Editing an antibody Fv against a Bacteroidota RNA-binding protein

The binder covers a surface of this Bacteroidota RNA-binding protein made of helices, short stretches of strand and loops, where leucine, methionine and valine side chains lie among polar and charged ones. All structures and effects on binding described here come from computational prediction, not from laboratory measurement.

Target sequence: MRIHISNLHSNMLESDLQRLFSSYGEVEDVELVRDKLNNRSHGRAYVKMPVSGQAELAVSGLNGMVLQGKKIAVEQVMYDPVPHSSWSHTRDM

Starting binder: VH: EVQLVESGGGVVQPGGSLRLSCVASGFTFSSYAMNWVRQAPGKGLEWVAFVGSGGIPKYYAESVRGRFTISRDDSKNTVFLQMDSLRPEDTAIYYCAKSSDDGERKQLLSVFDHWGQGTLVTVSS VL: QSALTQPASVSGSPGQSITISCTGTTSDVEDLYYVSWYQQHPGKAPKAIIFDNSKRPSGISNRFSGSKFGNTASLTISGLQAEDEADYYCAAPSLSFEYLFGGGTKVTVL

Binder residues are marked VH or VL and numbered sequentially along each chain, not by an antibody scheme. Unmarked residues belong to the target. Each trial edits the reference, the best design so far, which at first is the starting binder.

Trial 1 makes VH p.Arg105Val in CDR-H3, where the arginine only grazes Gly64 and Val66. True or false: compared with the reference, this edit changes binding very little.

Prediction: True. The valine rests against Val66, but this small hydrophobic contact seems to add little here. The reference stays.

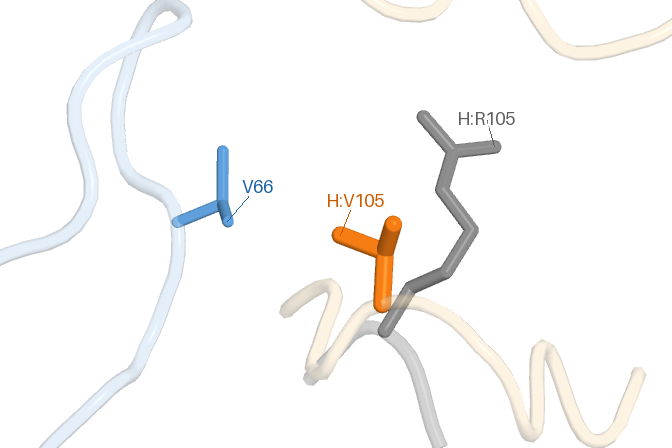
VH p.Arg105Val beside Val66, with the old side chain gray, the new one orange and target residues blue. These views use one predicted model apiece and draw its polar contacts as dashes; only those that persist from model to model count as bonds in the text.

Trial 2 pairs VH p.Leu108Trp in CDR-H3 with VL p.Phe97Val in CDR-L3. The leucine lies against Met65 and Leu67, and the phenylalanine against Met12, Asp16, Leu20 and Leu67. True or false: the binder no longer binds as well as the reference.

Prediction: True, it binds far less well. No reliable pose emerges. Reshaping both contacts around Leu67 may spoil the fit, but this trial cannot separate the edits.

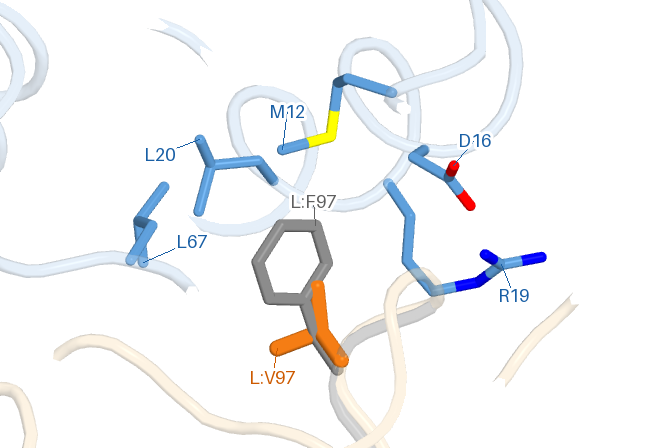
VL p.Phe97Val laid onto the reference pose, near Met12, Asp16, Leu20 and Leu67.

Trial 3 makes VL p.Leu95Phe in CDR-L3, where the leucine touches Asn11 and Gln68. Is this a favourable change for binding?

Prediction: Neutral, neither favourable nor harmful. The ring meets His9 and Gln68, apparently trading one loop contact for another.

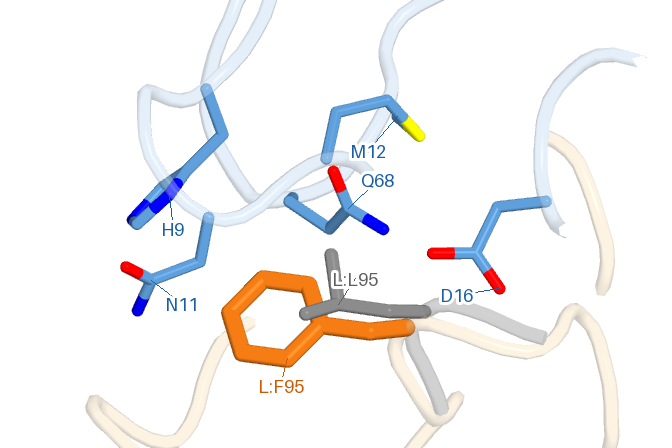
VL p.Leu95Phe among His9, Asn11, Met12, Asp16 and Gln68.

Trial 4 combines VH p.Pro57Ile in CDR-H2 with VL p.Ser96Trp in CDR-L3. The proline sits against Tyr24, while the serine just brushes Asp16 and Arg19. Can this variant out-bind the reference?

Prediction: No, it falls far short. It cannot be placed on the target with confidence. Losing proline's rigidity or crowding the helix with tryptophan could be responsible, but neither edit is tested alone.

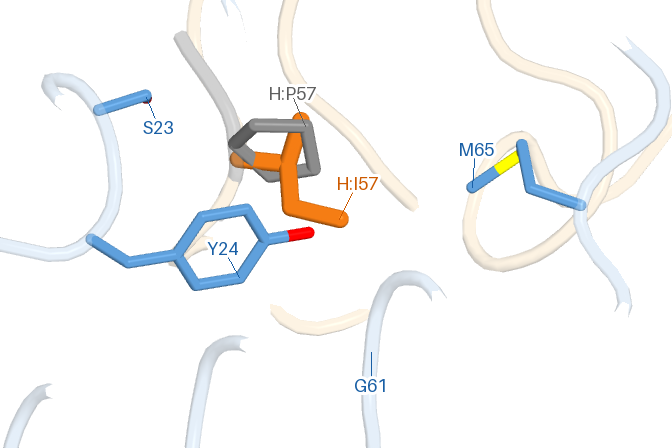
VH p.Pro57Ile laid onto the reference pose, near Ser23, Tyr24, Gly61 and Met65.

Trial 5 makes VL p.Tyr33Ser in CDR-L1, where the tyrosine leans on Gln68 and Gly69. True or false: binding changes very little.

Prediction: True. Serine still touches Gln68 and hydrogen-bonds to the Gly69 backbone. Elsewhere, the VL Ser27 backbone gains a bond to Asn11, and VL Phe97 loses Met12. These changes may offset one another, and the edit is not kept.

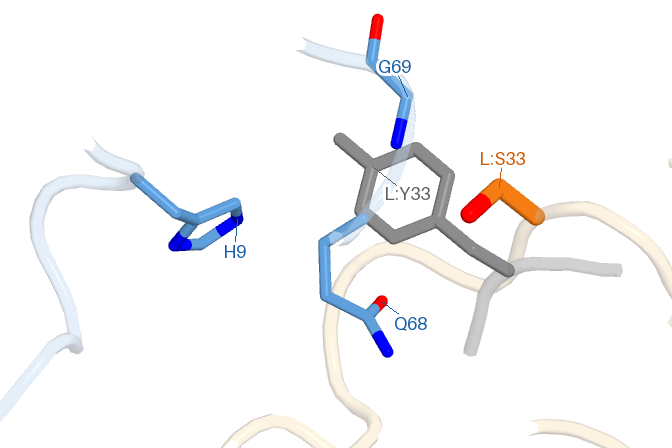
VL p.Tyr33Ser beside His9, Gln68 and Gly69.

Trial 6 makes VH p.Gln107Tyr in CDR-H3, where the glutamine scarcely reaches Met65 and Val66. True or false: the binder no longer binds as well as the reference.

Prediction: True, it binds less well. The tyrosine settles against Val66, so the contacts do not explain the loss.

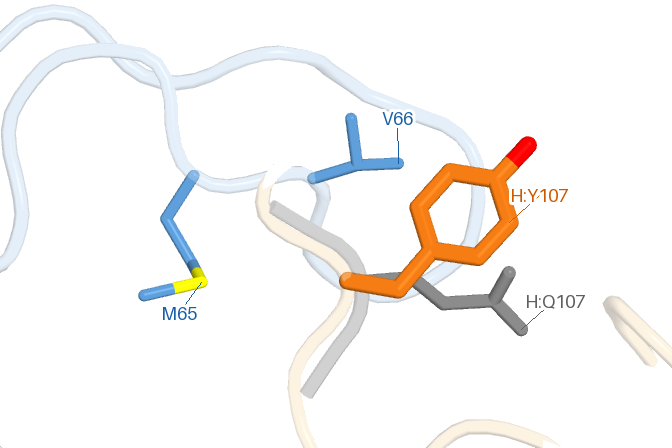
VH p.Gln107Tyr beside Met65 and Val66.

Trial 7 makes VL p.Leu95Gln, replacing the leucine that touches Asn11 and Gln68. Could you say whether this favours binding?

Prediction: It is neutral. Glutamine contacts Asn11, Met12 and Gln68, and hydrogen-bonds to Asp16 and the Asn11 backbone. The new bonds may only repay the cost of taking an amide out of water.

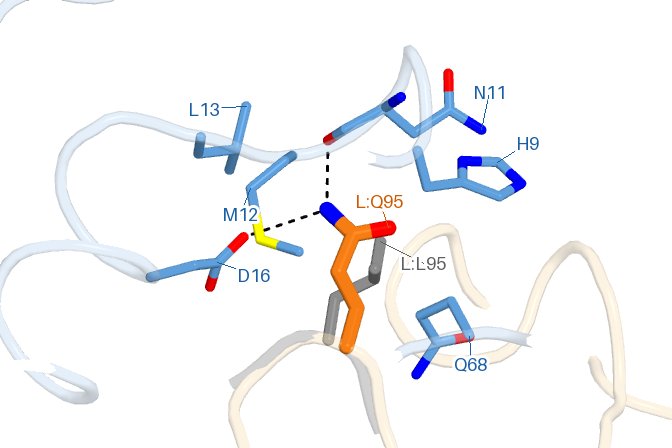
VL p.Leu95Gln among His9, Asn11, Met12, Asp16 and Gln68.

Trial 8 makes VL p.Phe97Val alone, removing the ring that lies against Met12, Asp16, Leu20 and Leu67. Can this variant out-bind the reference?

Prediction: Yes, it can, and it becomes the reference. Valine keeps only the Leu20 contact, but framework residue VH Arg65 now rests against Arg19, despite their like charges, and the VL Ser27 backbone bonds to Asn11. A smaller side chain may let the surrounding interface settle. This also implicates VH Trp108, alone or in combination, in the predicted loss of trial 2.

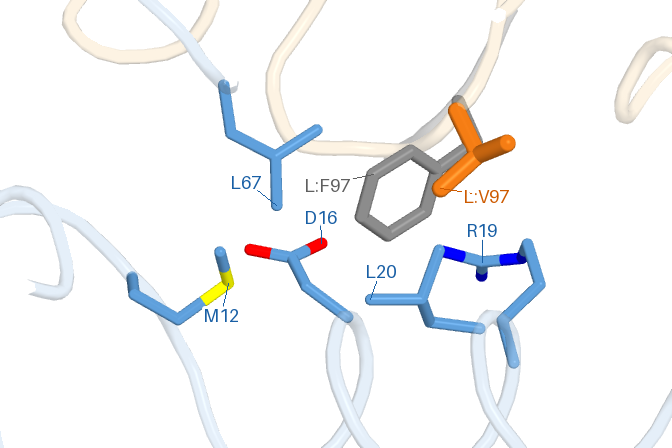
VL p.Phe97Val among Met12, Asp16, Arg19, Leu20 and Leu67.

Trial 9 joins VL p.Asp31Leu and VL p.Tyr33Gln in CDR-L1. The aspartate hydrogen-bonds to His9, and the tyrosine covers Gln68 and Gly69. True or false: together they change binding very little.

Prediction: True. Leucine touches His9 without the hydrogen bond, glutamine keeps the tyrosine's partners, and the VL Asp28 backbone gains a bond to Gln68. These positions seem tolerant of varied chemistry. Neither edit is kept.

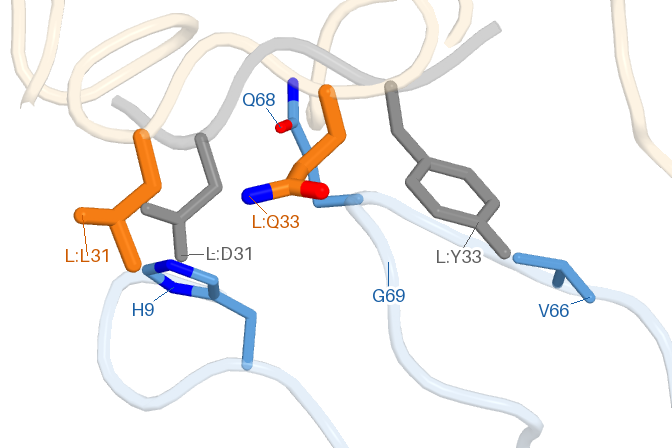
VL p.Asp31Leu and VL p.Tyr33Gln near His9, Val66, Gln68 and Gly69.

Trial 10 makes VL p.Leu95Phe, now alongside VL Val97. In this reference the leucine contacts His9, Asn11 and Gln68. True or false: the binder no longer binds as well as the reference.

Prediction: True, it binds far less well, and no dependable pose is found. The same edit is neutral alongside VL Phe97, so the positions appear coupled. Perhaps the fit adopted with valine leaves no room for a ring here.

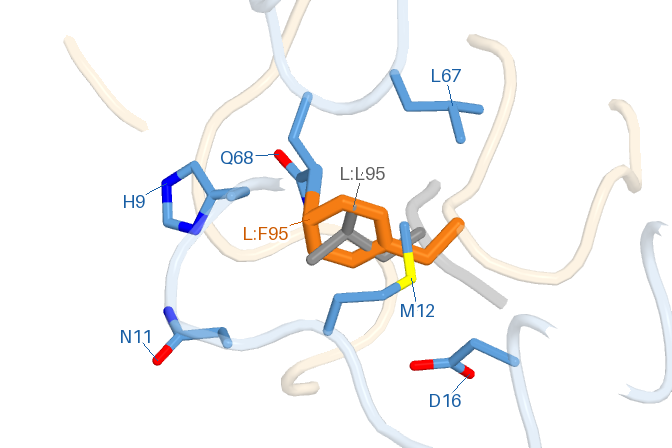
VL p.Leu95Phe near His9, Asn11, Met12, Leu67 and Gln68.

Trial 11 makes VH p.Lys106Pro in CDR-H3. The lysine lies along Gly64 and Met65 and hydrogen-bonds to the backbone of Ser60 and Gly61. Is this change favourable for binding?

Prediction: No, it is strongly unfavourable, and the pose becomes uncertain. Proline cannot donate lysine's hydrogen bonds, and its ring may also distort the loop.

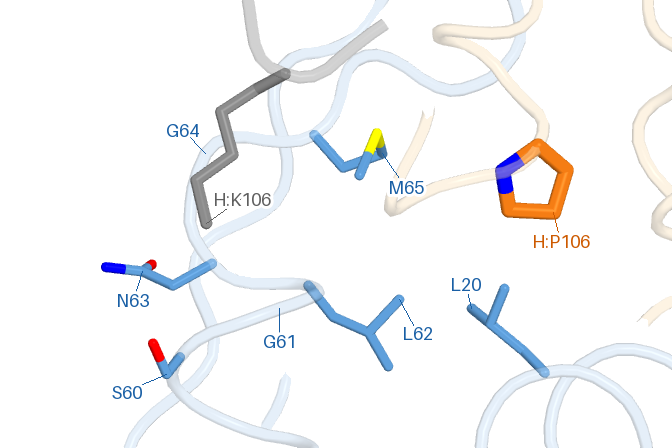
VH p.Lys106Pro laid onto the reference pose, near Ser60, Gly61, Asn63, Gly64 and Met65.

Trial 12 makes VL p.Pro93Asp in CDR-L3, where the proline's backbone hydrogen-bonds to Gln68. Can this variant out-bind the reference?

Prediction: Yes, it can, and the edit joins VL Val97 in the reference. Aspartate keeps that bond, nestles against Leu67 and Gln68, and bonds to both the side chain and backbone of Gln68. VH Leu108 also gains a backbone-to-backbone bond with Val66. The gain plausibly comes from a carboxylate that accepts hydrogen bonds where proline's ring cannot.

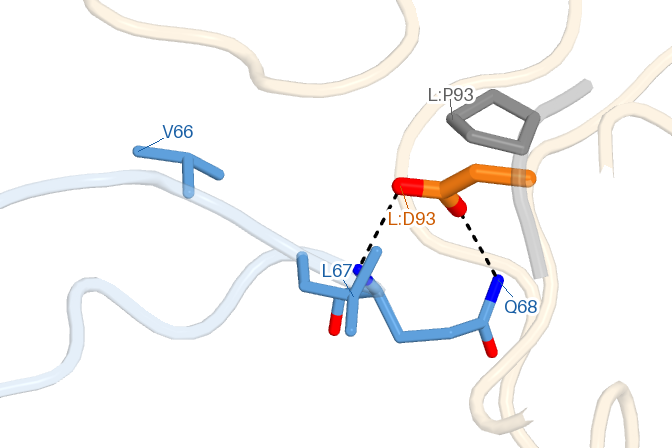
VL p.Pro93Asp beside Val66, Leu67 and Gln68.

Trial 13 combines VH p.Arg105Val and VH p.Leu109Phe in CDR-H3. The arginine skims Val66, and the leucine has no lasting target contact. True or false: binding changes very little.

Prediction: False; binding improves, and both edits are carried forward. Valine rests on Val66, while phenylalanine finds no steady partner on the target. VH Lys106 gains bonds to the backbone of Ser60, Gly61 and Asn63. Lost are the bond from VH Leu108 to Val66, the VL Tyr34 contact with Gly69, and the bond from VL Asp93 to the Gln68 backbone. The pair may reshape the loop to suit the lysine. Neither edit earns sole credit, since the valine is tried alone only in an earlier reference.

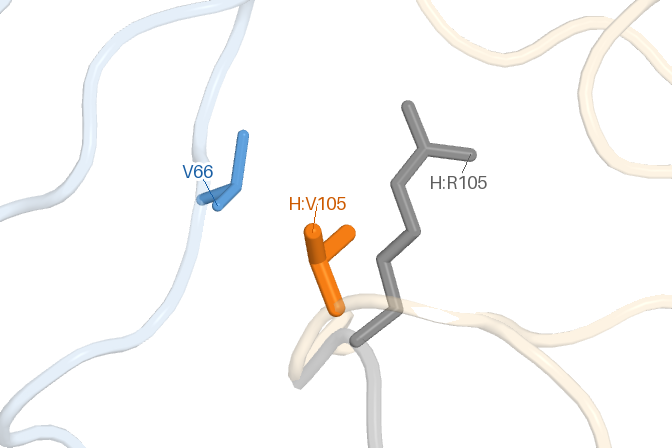
VH p.Arg105Val beside Val66.

Trial 14 makes VH p.Lys106Gln. The lysine now bonds to the backbone of Ser60, Gly61 and Asn63, lies along Gly64 and Met65, and pairs backbone to backbone with Val66. True or false: the binder no longer binds as well as the reference.

Prediction: True, it binds less well. Glutamine retains only the Val66 pairing, and the VL Glu30 backbone loses its bond to Gln68. A shorter, neutral side chain probably cannot replace a positive charge among the carbonyls at a helix end.

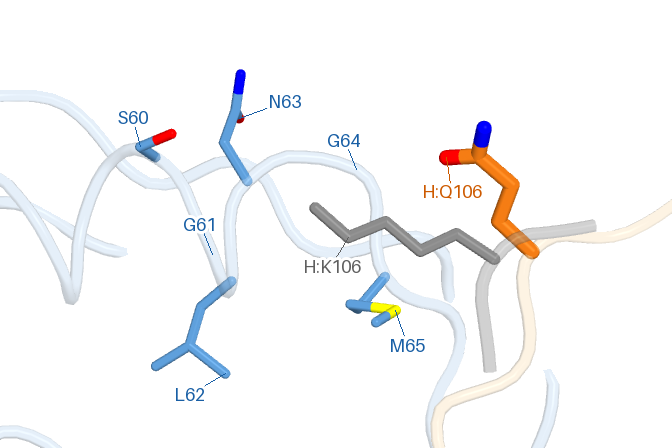
VH p.Lys106Gln near Ser60, Gly61, Asn63, Gly64 and Met65.

Trial 15 makes VH p.Lys106Ile, replacing the same lysine, with its contacts between Ser60 and Val66. Would you call this a favourable change for binding?

Prediction: No, unfavourable. Isoleucine keeps the Met65 contact and Val66 pairing but loses the bonds to Ser60, Gly61 and Asn63. VL Glu30 gains contact with His9, and VL Asp93 regains its bond to the Gln68 backbone, apparently too little to make up for the missing amine.

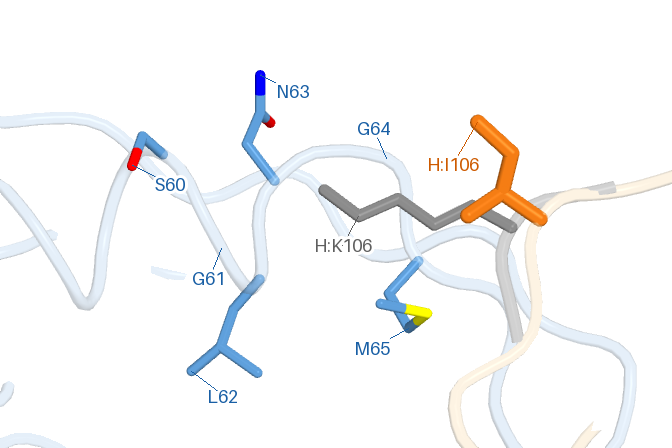
VH p.Lys106Ile near Ser60, Gly61, Asn63, Gly64 and Met65.

The best design is that of trial 13, carrying VH p.Arg105Val, VH p.Leu109Phe, VL p.Pro93Asp and VL p.Phe97Val. It is predicted to bind far better than the starting binder, with a confidently modelled interface.

Final binder: VH: EVQLVESGGGVVQPGGSLRLSCVASGFTFSSYAMNWVRQAPGKGLEWVAFVGSGGIPKYYAESVRGRFTISRDDSKNTVFLQMDSLRPEDTAIYYCAKSSDDGEVKQLFSVFDHWGQGTLVTVSS VL: QSALTQPASVSGSPGQSITISCTGTTSDVEDLYYVSWYQQHPGKAPKAIIFDNSKRPSGISNRFSGSKFGNTASLTISGLQAEDEADYYCAADSLSVEYLFGGGTKVTVL

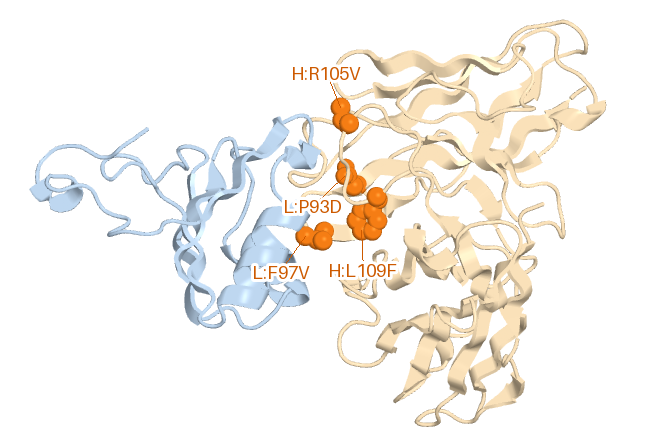
The final complex, with the target pale blue, the binder pale orange and side chains that differ from the start as orange spheres.

Against this target, the predictions favour lysine at VH 106, reaching the backbone around Ser60 to Asn63, flanked by modest hydrophobic side chains: VH Val105 on Val66 and VH Leu108 on Met65. The benefit of VH Val105 appears only in the trial that also adds VH Phe109. In CDR-L3 they favour aspartate at VL 93 beside Gln68, leucine at VL 95 near Asn11, and a small hydrophobic residue at VL 97 over Leu20. VH Ile56, VH Pro57 and VH Tyr59 cover the helix bearing Leu20, Ser23 and Tyr24, though none is tested alone, while VL 31 and VL 33 seem permissive.

The predictions argue against proline, glutamine or isoleucine at VH 106, tyrosine at VH 107, and phenylalanine at VL 95 or tryptophan at VH 108 alongside VL Val97. They also disfavour VH Ile57 paired with VL Trp96. Overall, they favour side chains that fit with their neighbours over extra bulk at the interface.